How does a binder grip a surface where a small hydrophobic patch lies beside a stretch rich in asparagine and serine? Covering nonpolar side chains is generally favorable, but polar groups that lose their water need new hydrogen bond partners. This is the problem posed by a largely helical site on a TOPRIM domain protein from Parvarchaeum.

Target sequence: MNRKCLGEIVKDIRNNSQDSVIIVEGKRDKNALRNVGISCPSIIQVSYKNNNQIYNEVLSYNREKVILMYDNDRTGETKYFKLKRFFEGLGMNLLDYRRALKNAGITYIEEIDDHLAH

Starting minibinder, 92 residues: NEEEEELEFAIELMFVRFLLKLKKEFKRRLKEEGFSEEEIDEYTHEFMKSIPLPEDVRQFKSLDEVVAYLAKKAPEEEKKMKEMIEKFKKEQ

Computed backbone of the complex, before any changes:
């Protein structure tokens, strides 16, 4: 572990989730977050959506913060940086947990609940 | 290529700016009608999700095509906005 344990990272995400839009790739990611107490109504799944649909769904909530919860693999990284460029261009506050999660041993978001339980 | 990617990005920004204008106007009208903040959040969410969006922005070959598309789209969404607010008022 480099800086924070997984439990501390999850607690920080949970605290910020109350006034954020959380973007996940799929249903399993969403369920894993819910299993660790991150269950705000503004968790958006992006699988099978184009960028405009994602942007509109984000805008449908009255939140100014965005948390991008993408897998730490090549495909997830590419999607992450495109959305980051766009939301930062709109002046939204992007909370970045990618490096912290990677350093805590998380490659796939859907595995967070299993890793935390041990 | 880079030119196509920059065109797509510009088009996406135009759509988001259009959506933000609709969102702001919808919320303003709900406030005028006296809806609570919780109702405004819920009804704004419903309105925004009702807006049909093109599946692929690569169908647009220029920004002029997007301008024409949005000019046609704006009155349609204006009418829907009025209809949805009337619906929400009746549910009170």

All structures and outcomes here are computed predictions, with no experiment to confirm them. Each trial makes substitutions in the current lead, which at first is the starting binder.

Q: What does L19Y+D41H+T44F do, across the binder's first two helices?

A: It underperforms in silico. Leu19 rests against target Asn56 and Leu59, whereas Tyr19 only grazes Leu59. His41 trades a hydrogen bond to target Asn62 for contact with Tyr61. Phe44 settles against target Ser60, while binder His45 loses its hydrogen bond to that serine. The lost polar pairings may outweigh the new contacts, but no single substitution can be blamed.

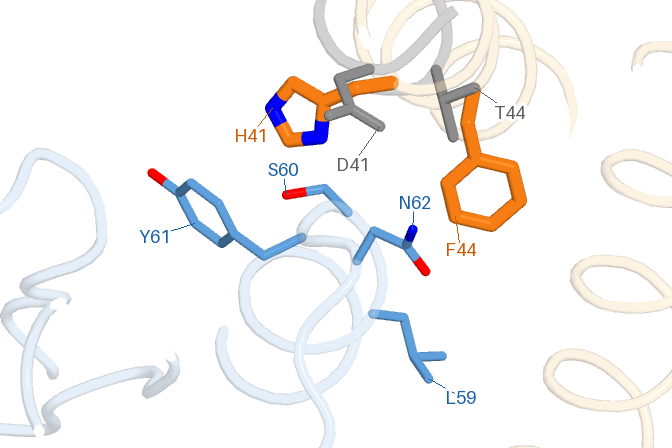
D41H and T44F near target Leu59, Ser60, Tyr61 and Asn62, with old side chains gray, new ones orange and target residues blue. Each close-up shows one of several predicted models, with close polar atoms joined by dashes; a bond that most other predictions lack is treated as absent in the text.

Q: How does L19Q fare alone?

A: It is about level by the score, so the current lead stays. Gln19 loses contact with target Asn56 but still lies against Leu59, suggesting that a polar side chain of similar reach can serve here.

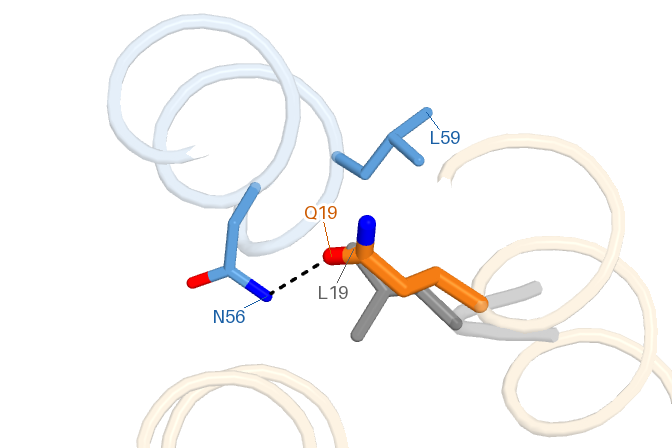
L19Q beside target Asn56 and Leu59.

Q: What follows from E6D+E8Q+H45E?

A: The design is far inferior by the score, and no reliable bound arrangement is predicted. In the current lead, Glu6 forms a salt bridge with target Arg85, His45 hydrogen-bonds to target Ser60 and leans on Tyr61, and Glu8 has no steady partner. Replacing the histidine ring with a negative charge may be costly, though the trial does not isolate it.

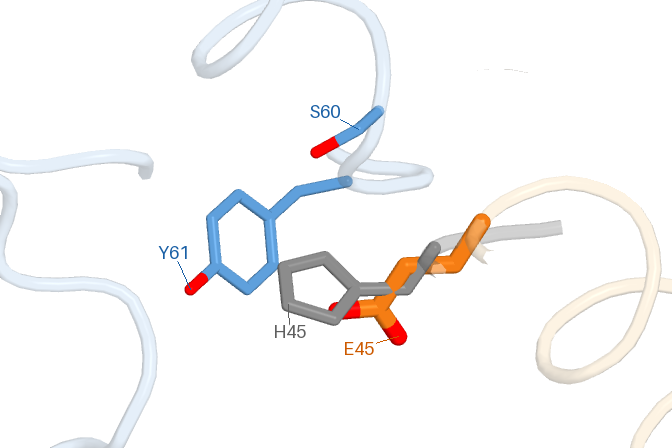
H45E with target Ser60 and Tyr61.

Q: What happens with L19A?

A: It underperforms the current lead in silico. Alanine's methyl group scarcely reaches target Asn56 and Leu59, both of which leucine covers. Since glutamine is tolerated, position 19 seems to depend more on suitable size than on hydrophobicity.

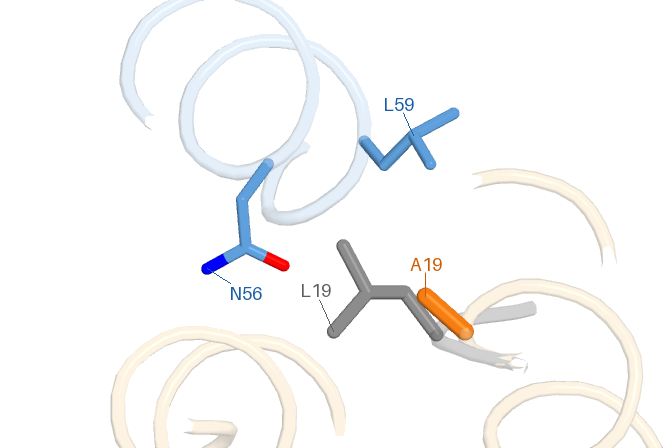
L19A facing target Asn56 and Leu59.

Q: How does M48R, in the second helix, compare?

A: By the score, it is inferior. Met48 lies against target Ser60 and bonds to Asn56 through its own backbone. Arg48 hydrogen-bonds to that asparagine and also reaches target Leu59, but binder His45 loses its bond to Ser60 and its contact with Tyr61, and binder Leu19 leaves Asn56. Arginine apparently makes its contacts at its neighbors' expense.

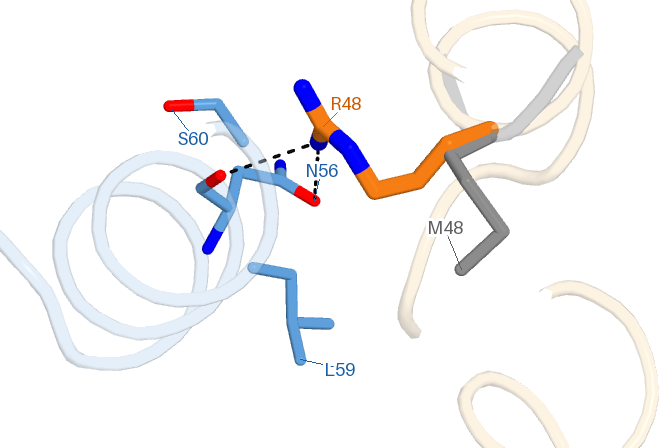
M48R near target Asn56, Leu59 and Ser60, with the old binder laid onto the new pose.

Q: What comes of L13M+K27R+E55D?

A: It outperforms the start in silico and becomes the current lead. On the first helix, Leu13 touches only target Phe86, while the longer, flexible Met13 extends over Gly89 and Leu90 too. Arg27 stays against target Asn62, although positions 27 and 41 both lose their hydrogen bonds to it. In the binder's loop, Asp55 preserves the backbone bond to target Asn50. Fuller coverage of the hydrophobic patch is a plausible reason, but the substitutions share the credit.

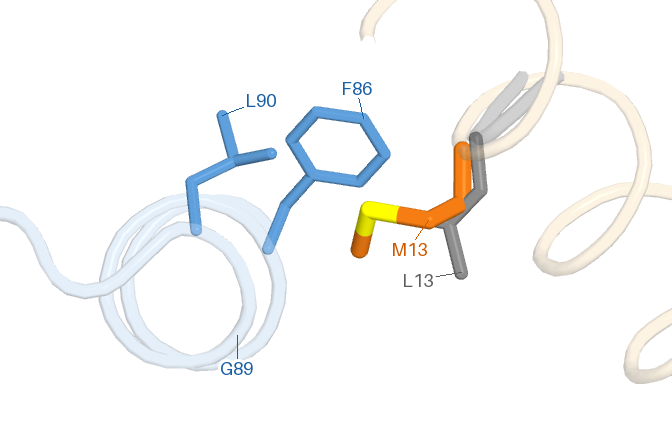
L13M with target Phe86, Gly89 and Leu90.

Q: Where does E12K+R27I+L53Q leave the design?

A: It underperforms by a wide margin in silico. Glu12, on the first helix, hydrogen-bonds to target Asn51 and Tyr55. Lys12 reverses the charge and makes neither bond, though it still meets target Tyr55 and Phe86. Ile27 hardly reaches target Asn62, and Gln53 in the binder's loop gives up contact with target Asn52. Any of these losses could contribute.

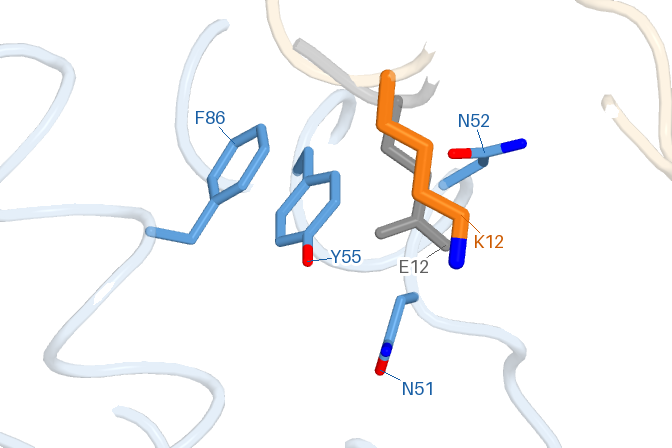
E12K among target Asn51, Asn52, Tyr55 and Phe86.

Q: What is the effect of E6L+K23R, both on the first helix?

A: The pair is inferior by the score. Leu6 cannot form the salt bridge to target Arg85. Lys23 donates hydrogen bonds to the target backbone at Leu59 and Tyr61, whereas Arg23 keeps the former and rests against Asn62. Lysine's compact charged tip may fit this helix end better, but the effects are not separated.

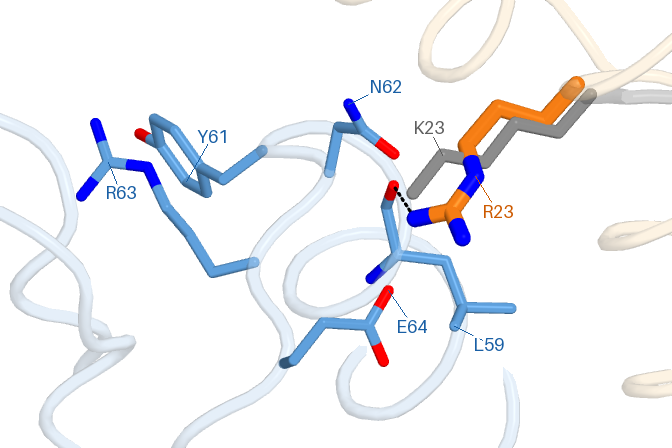
K23R beside target Leu59, Tyr61, Asn62, Arg63 and Glu64.

Q: And E12Y+R27K?

A: It is far inferior to the current lead by the score. Tyr12 spreads over target Asn51, Asn52, Tyr55 and Phe86 without glutamate's hydrogen bonds, and binder Leu53 comes away from target Asn52 and Asn56. Lys27 regains its bond to target Asn62. Aromatic bulk looks like a poor replacement for the carboxylate at position 12.

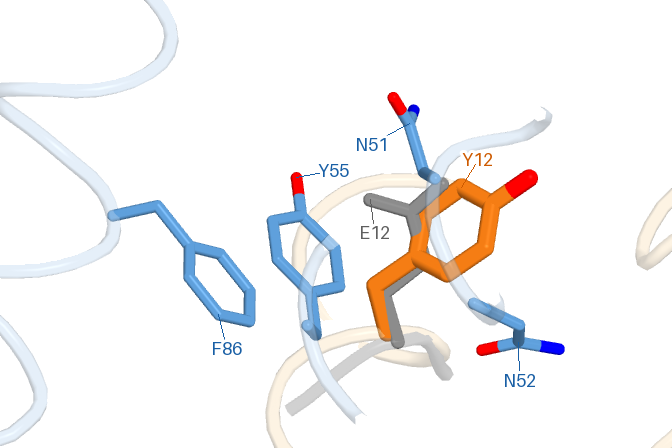
E12Y with target Asn51, Asn52, Tyr55 and Phe86.

Q: How does M13L+R27K+M48L perform?

A: In silico it underperforms heavily. Leu13 retreats to target Phe86 alone, Lys27 bonds to target Asn62, and Leu48 keeps methionine's contacts with target Asn56 and Ser60. Binder Lys23 also stops resting on target Leu59. Two of these substitutions merely restore starting residues, and the contacts do not explain so large a drop.

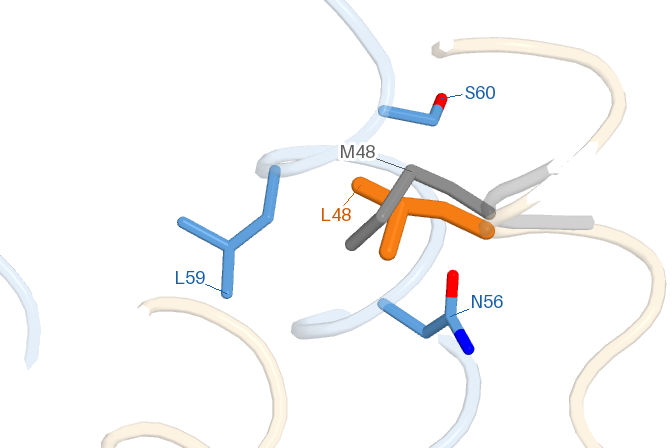
M48L near target Asn56, Leu59 and Ser60.

Q: What does E6Y+F15L change?

A: By the score, essentially nothing, and it is not carried forward. Tyr6 gives up the salt bridge with target Arg85, and Leu15, like phenylalanine, only brushes target Asn52. Binder Glu12 also loses its bond to target Asn51, so neither polar link appears indispensable by itself.

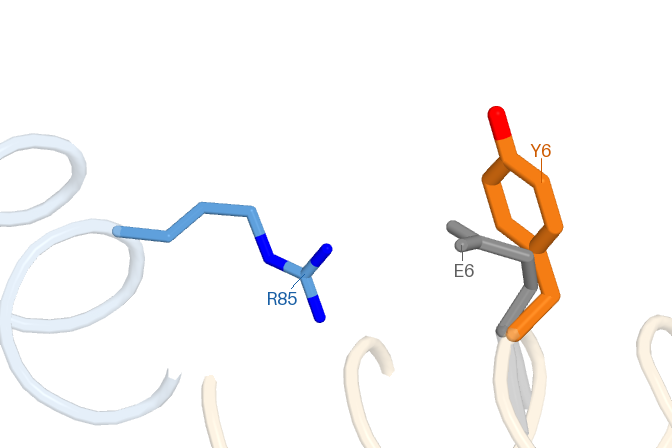
E6Y and target Arg85.

Q: What results from F9Q+K23W+R27Y, along the first helix?

A: The design is greatly inferior by the score, and cannot be placed on the target with confidence. In the current lead, Phe9 lies on target Arg85 and Phe86, Lys23 bonds to the target backbone, and Arg27 meets target Asn62. Removing a ring from the hydrophobic patch could hurt, as could crowding rings against the polar loop.

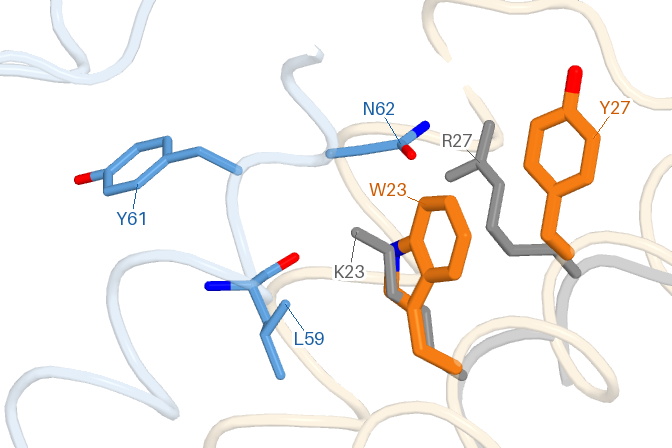
K23W and R27Y with target Leu59, Tyr61 and Asn62.

Q: How about D41T+M48Q+K49S, along the second helix?

A: This trial underperforms in silico. Thr41 and Ser49 lose what were only faint contacts, while Gln48 hydrogen-bonds to target Asn56. Binder Leu19 and Lys23 no longer nestle against target Leu59, and Lys23 loses its bond to the backbone of target Tyr61. As with arginine, a polar residue at position 48 comes with losses nearby.

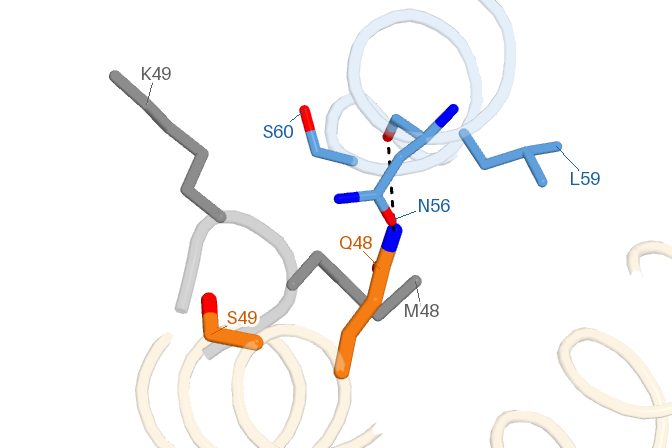
M48Q and K49S near target Asn56, Leu59 and Ser60.

Q: What happens when E6D+D41E changes the lengths of two acidic side chains?

A: The result is far inferior by the score. The shorter Asp6 loses target Arg85, while Glu41 gains a salt bridge to target Arg63, and binder Lys23 no longer lies against target Leu59. Because E6Y+F15L loses the Arg85 bridge without penalty, that loss alone is an unlikely explanation, and the cause remains unclear.

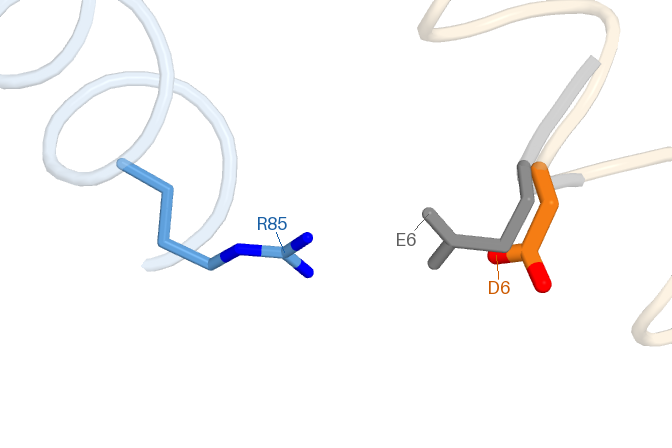
E6D and target Arg85.

Q: What does E12T do on its own?

A: It sharply underperforms in silico. Thr12 still touches target Tyr55 and Phe86, but no longer reaches Asn51 or hydrogen-bonds to Tyr55. This isolates position 12 as important. Lysine and tyrosine also fail to make these bonds, which suggests a need for an acceptor with glutamate's reach and perhaps its charge.

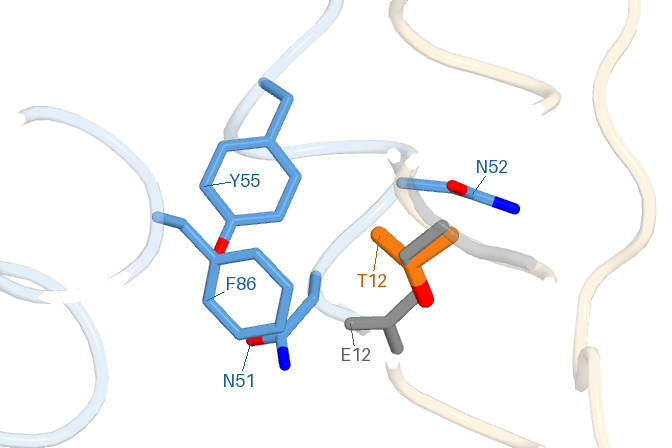
E12T among target Asn51, Asn52, Tyr55 and Phe86.

Q: What does K49M do on its own?

A: It is superior by the score and becomes the current lead. Lys49 only skims target Asn56 and Ser60, whereas Met49 settles against target Glu57 and Ser60. An uncharged, flexible chain probably lies on this surface more easily than one whose tip needs water. The gain comes even though binder Leu19 loses contact with target Leu59.

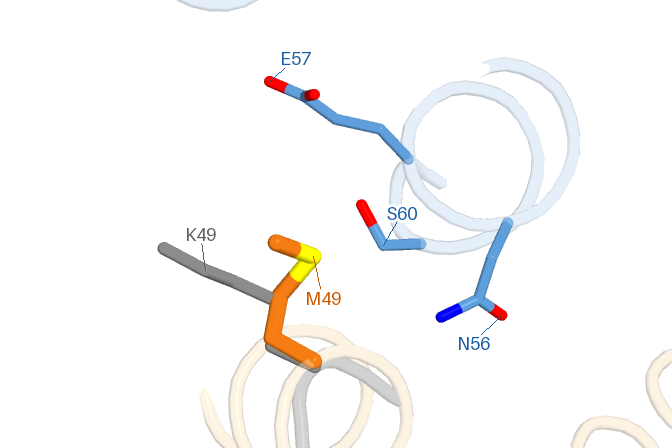
K49M beside target Asn56, Glu57 and Ser60.

Q: How does F15I+V16A, in the middle of the first helix, compare?

A: It outperforms the current lead in silico and is kept. Ile15 sits against target Asn52, which phenylalanine only grazes, and Ala16 retains valine's contacts with target Tyr55, Phe86 and Leu90. Binder Glu12 gains a backbone bond to target Asn52, and binder Met48 and Leu53 reach target Leu59 and Gln53, respectively. Glu12 loses contact with target Tyr55, and Lys23 its bond to target Tyr61. Smaller side chains may let the helix seat differently, though neither substitution is tested alone.

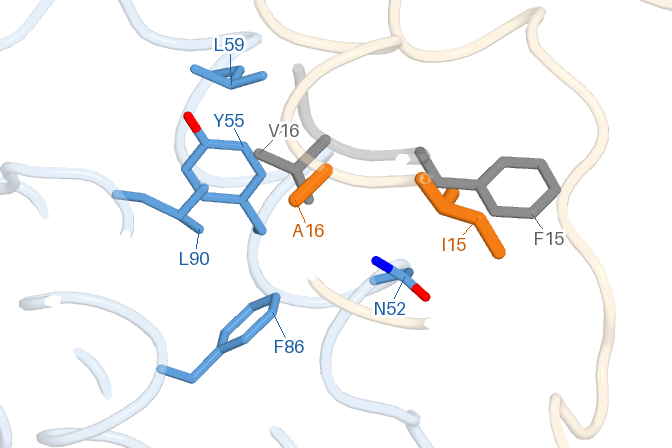
F15I and V16A with target Asn52, Tyr55, Leu59, Phe86 and Leu90.

The best design overall carries L13M+F15I+V16A+K27R+K49M+E55D. It is far superior to the start by the score, and its interface is predicted with confidence.

Final sequence: NEEEEELEFAIEMMIARFLLKLKKEFRRRLKEEGFSEEEIDEYTHEFMMSIPLPDDVRQFKSLDEVVAYLAKKAPEEEKKMKEMIEKFKKEQ

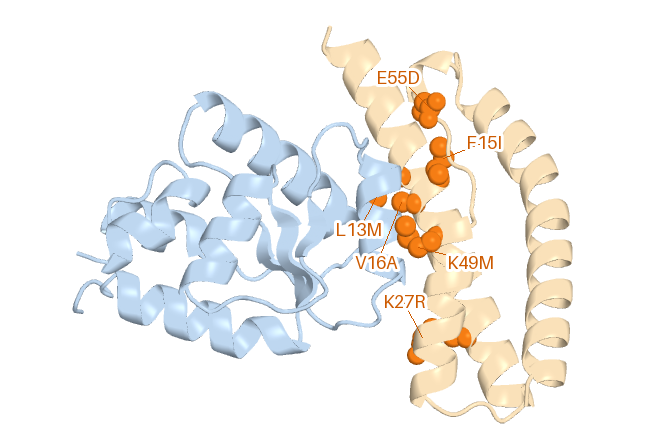
The final complex, with the target pale blue, the binder pale orange and side chains that differ from the start as orange spheres.

The predictions favor a binder that covers the target's hydrophobic patch around Phe86 and Leu90 with an aromatic ring at position 9, methionine at 13 and a small nonpolar residue at 16. Beside that patch, they favor glutamate at 12 facing target Asn51, and isoleucine at 15 against target Asn52.

Along the polar stretch, the preferred binder has a medium-sized residue at 19, Lys23 bonding to the target backbone, Arg27 against target Asn62, His45 bonding to target Ser60, and methionines at 48 and 49. Its loop contributes Leu53 and backbone bonds to target Asn50.

The predictions argue most directly against threonine at 12, alanine at 19 and arginine at 48. Combinations that replace Phe9, Glu12, Lys23 or His45 also fare poorly. On this surface, judge each new hydrogen bond together with the neighboring contacts lost alongside it.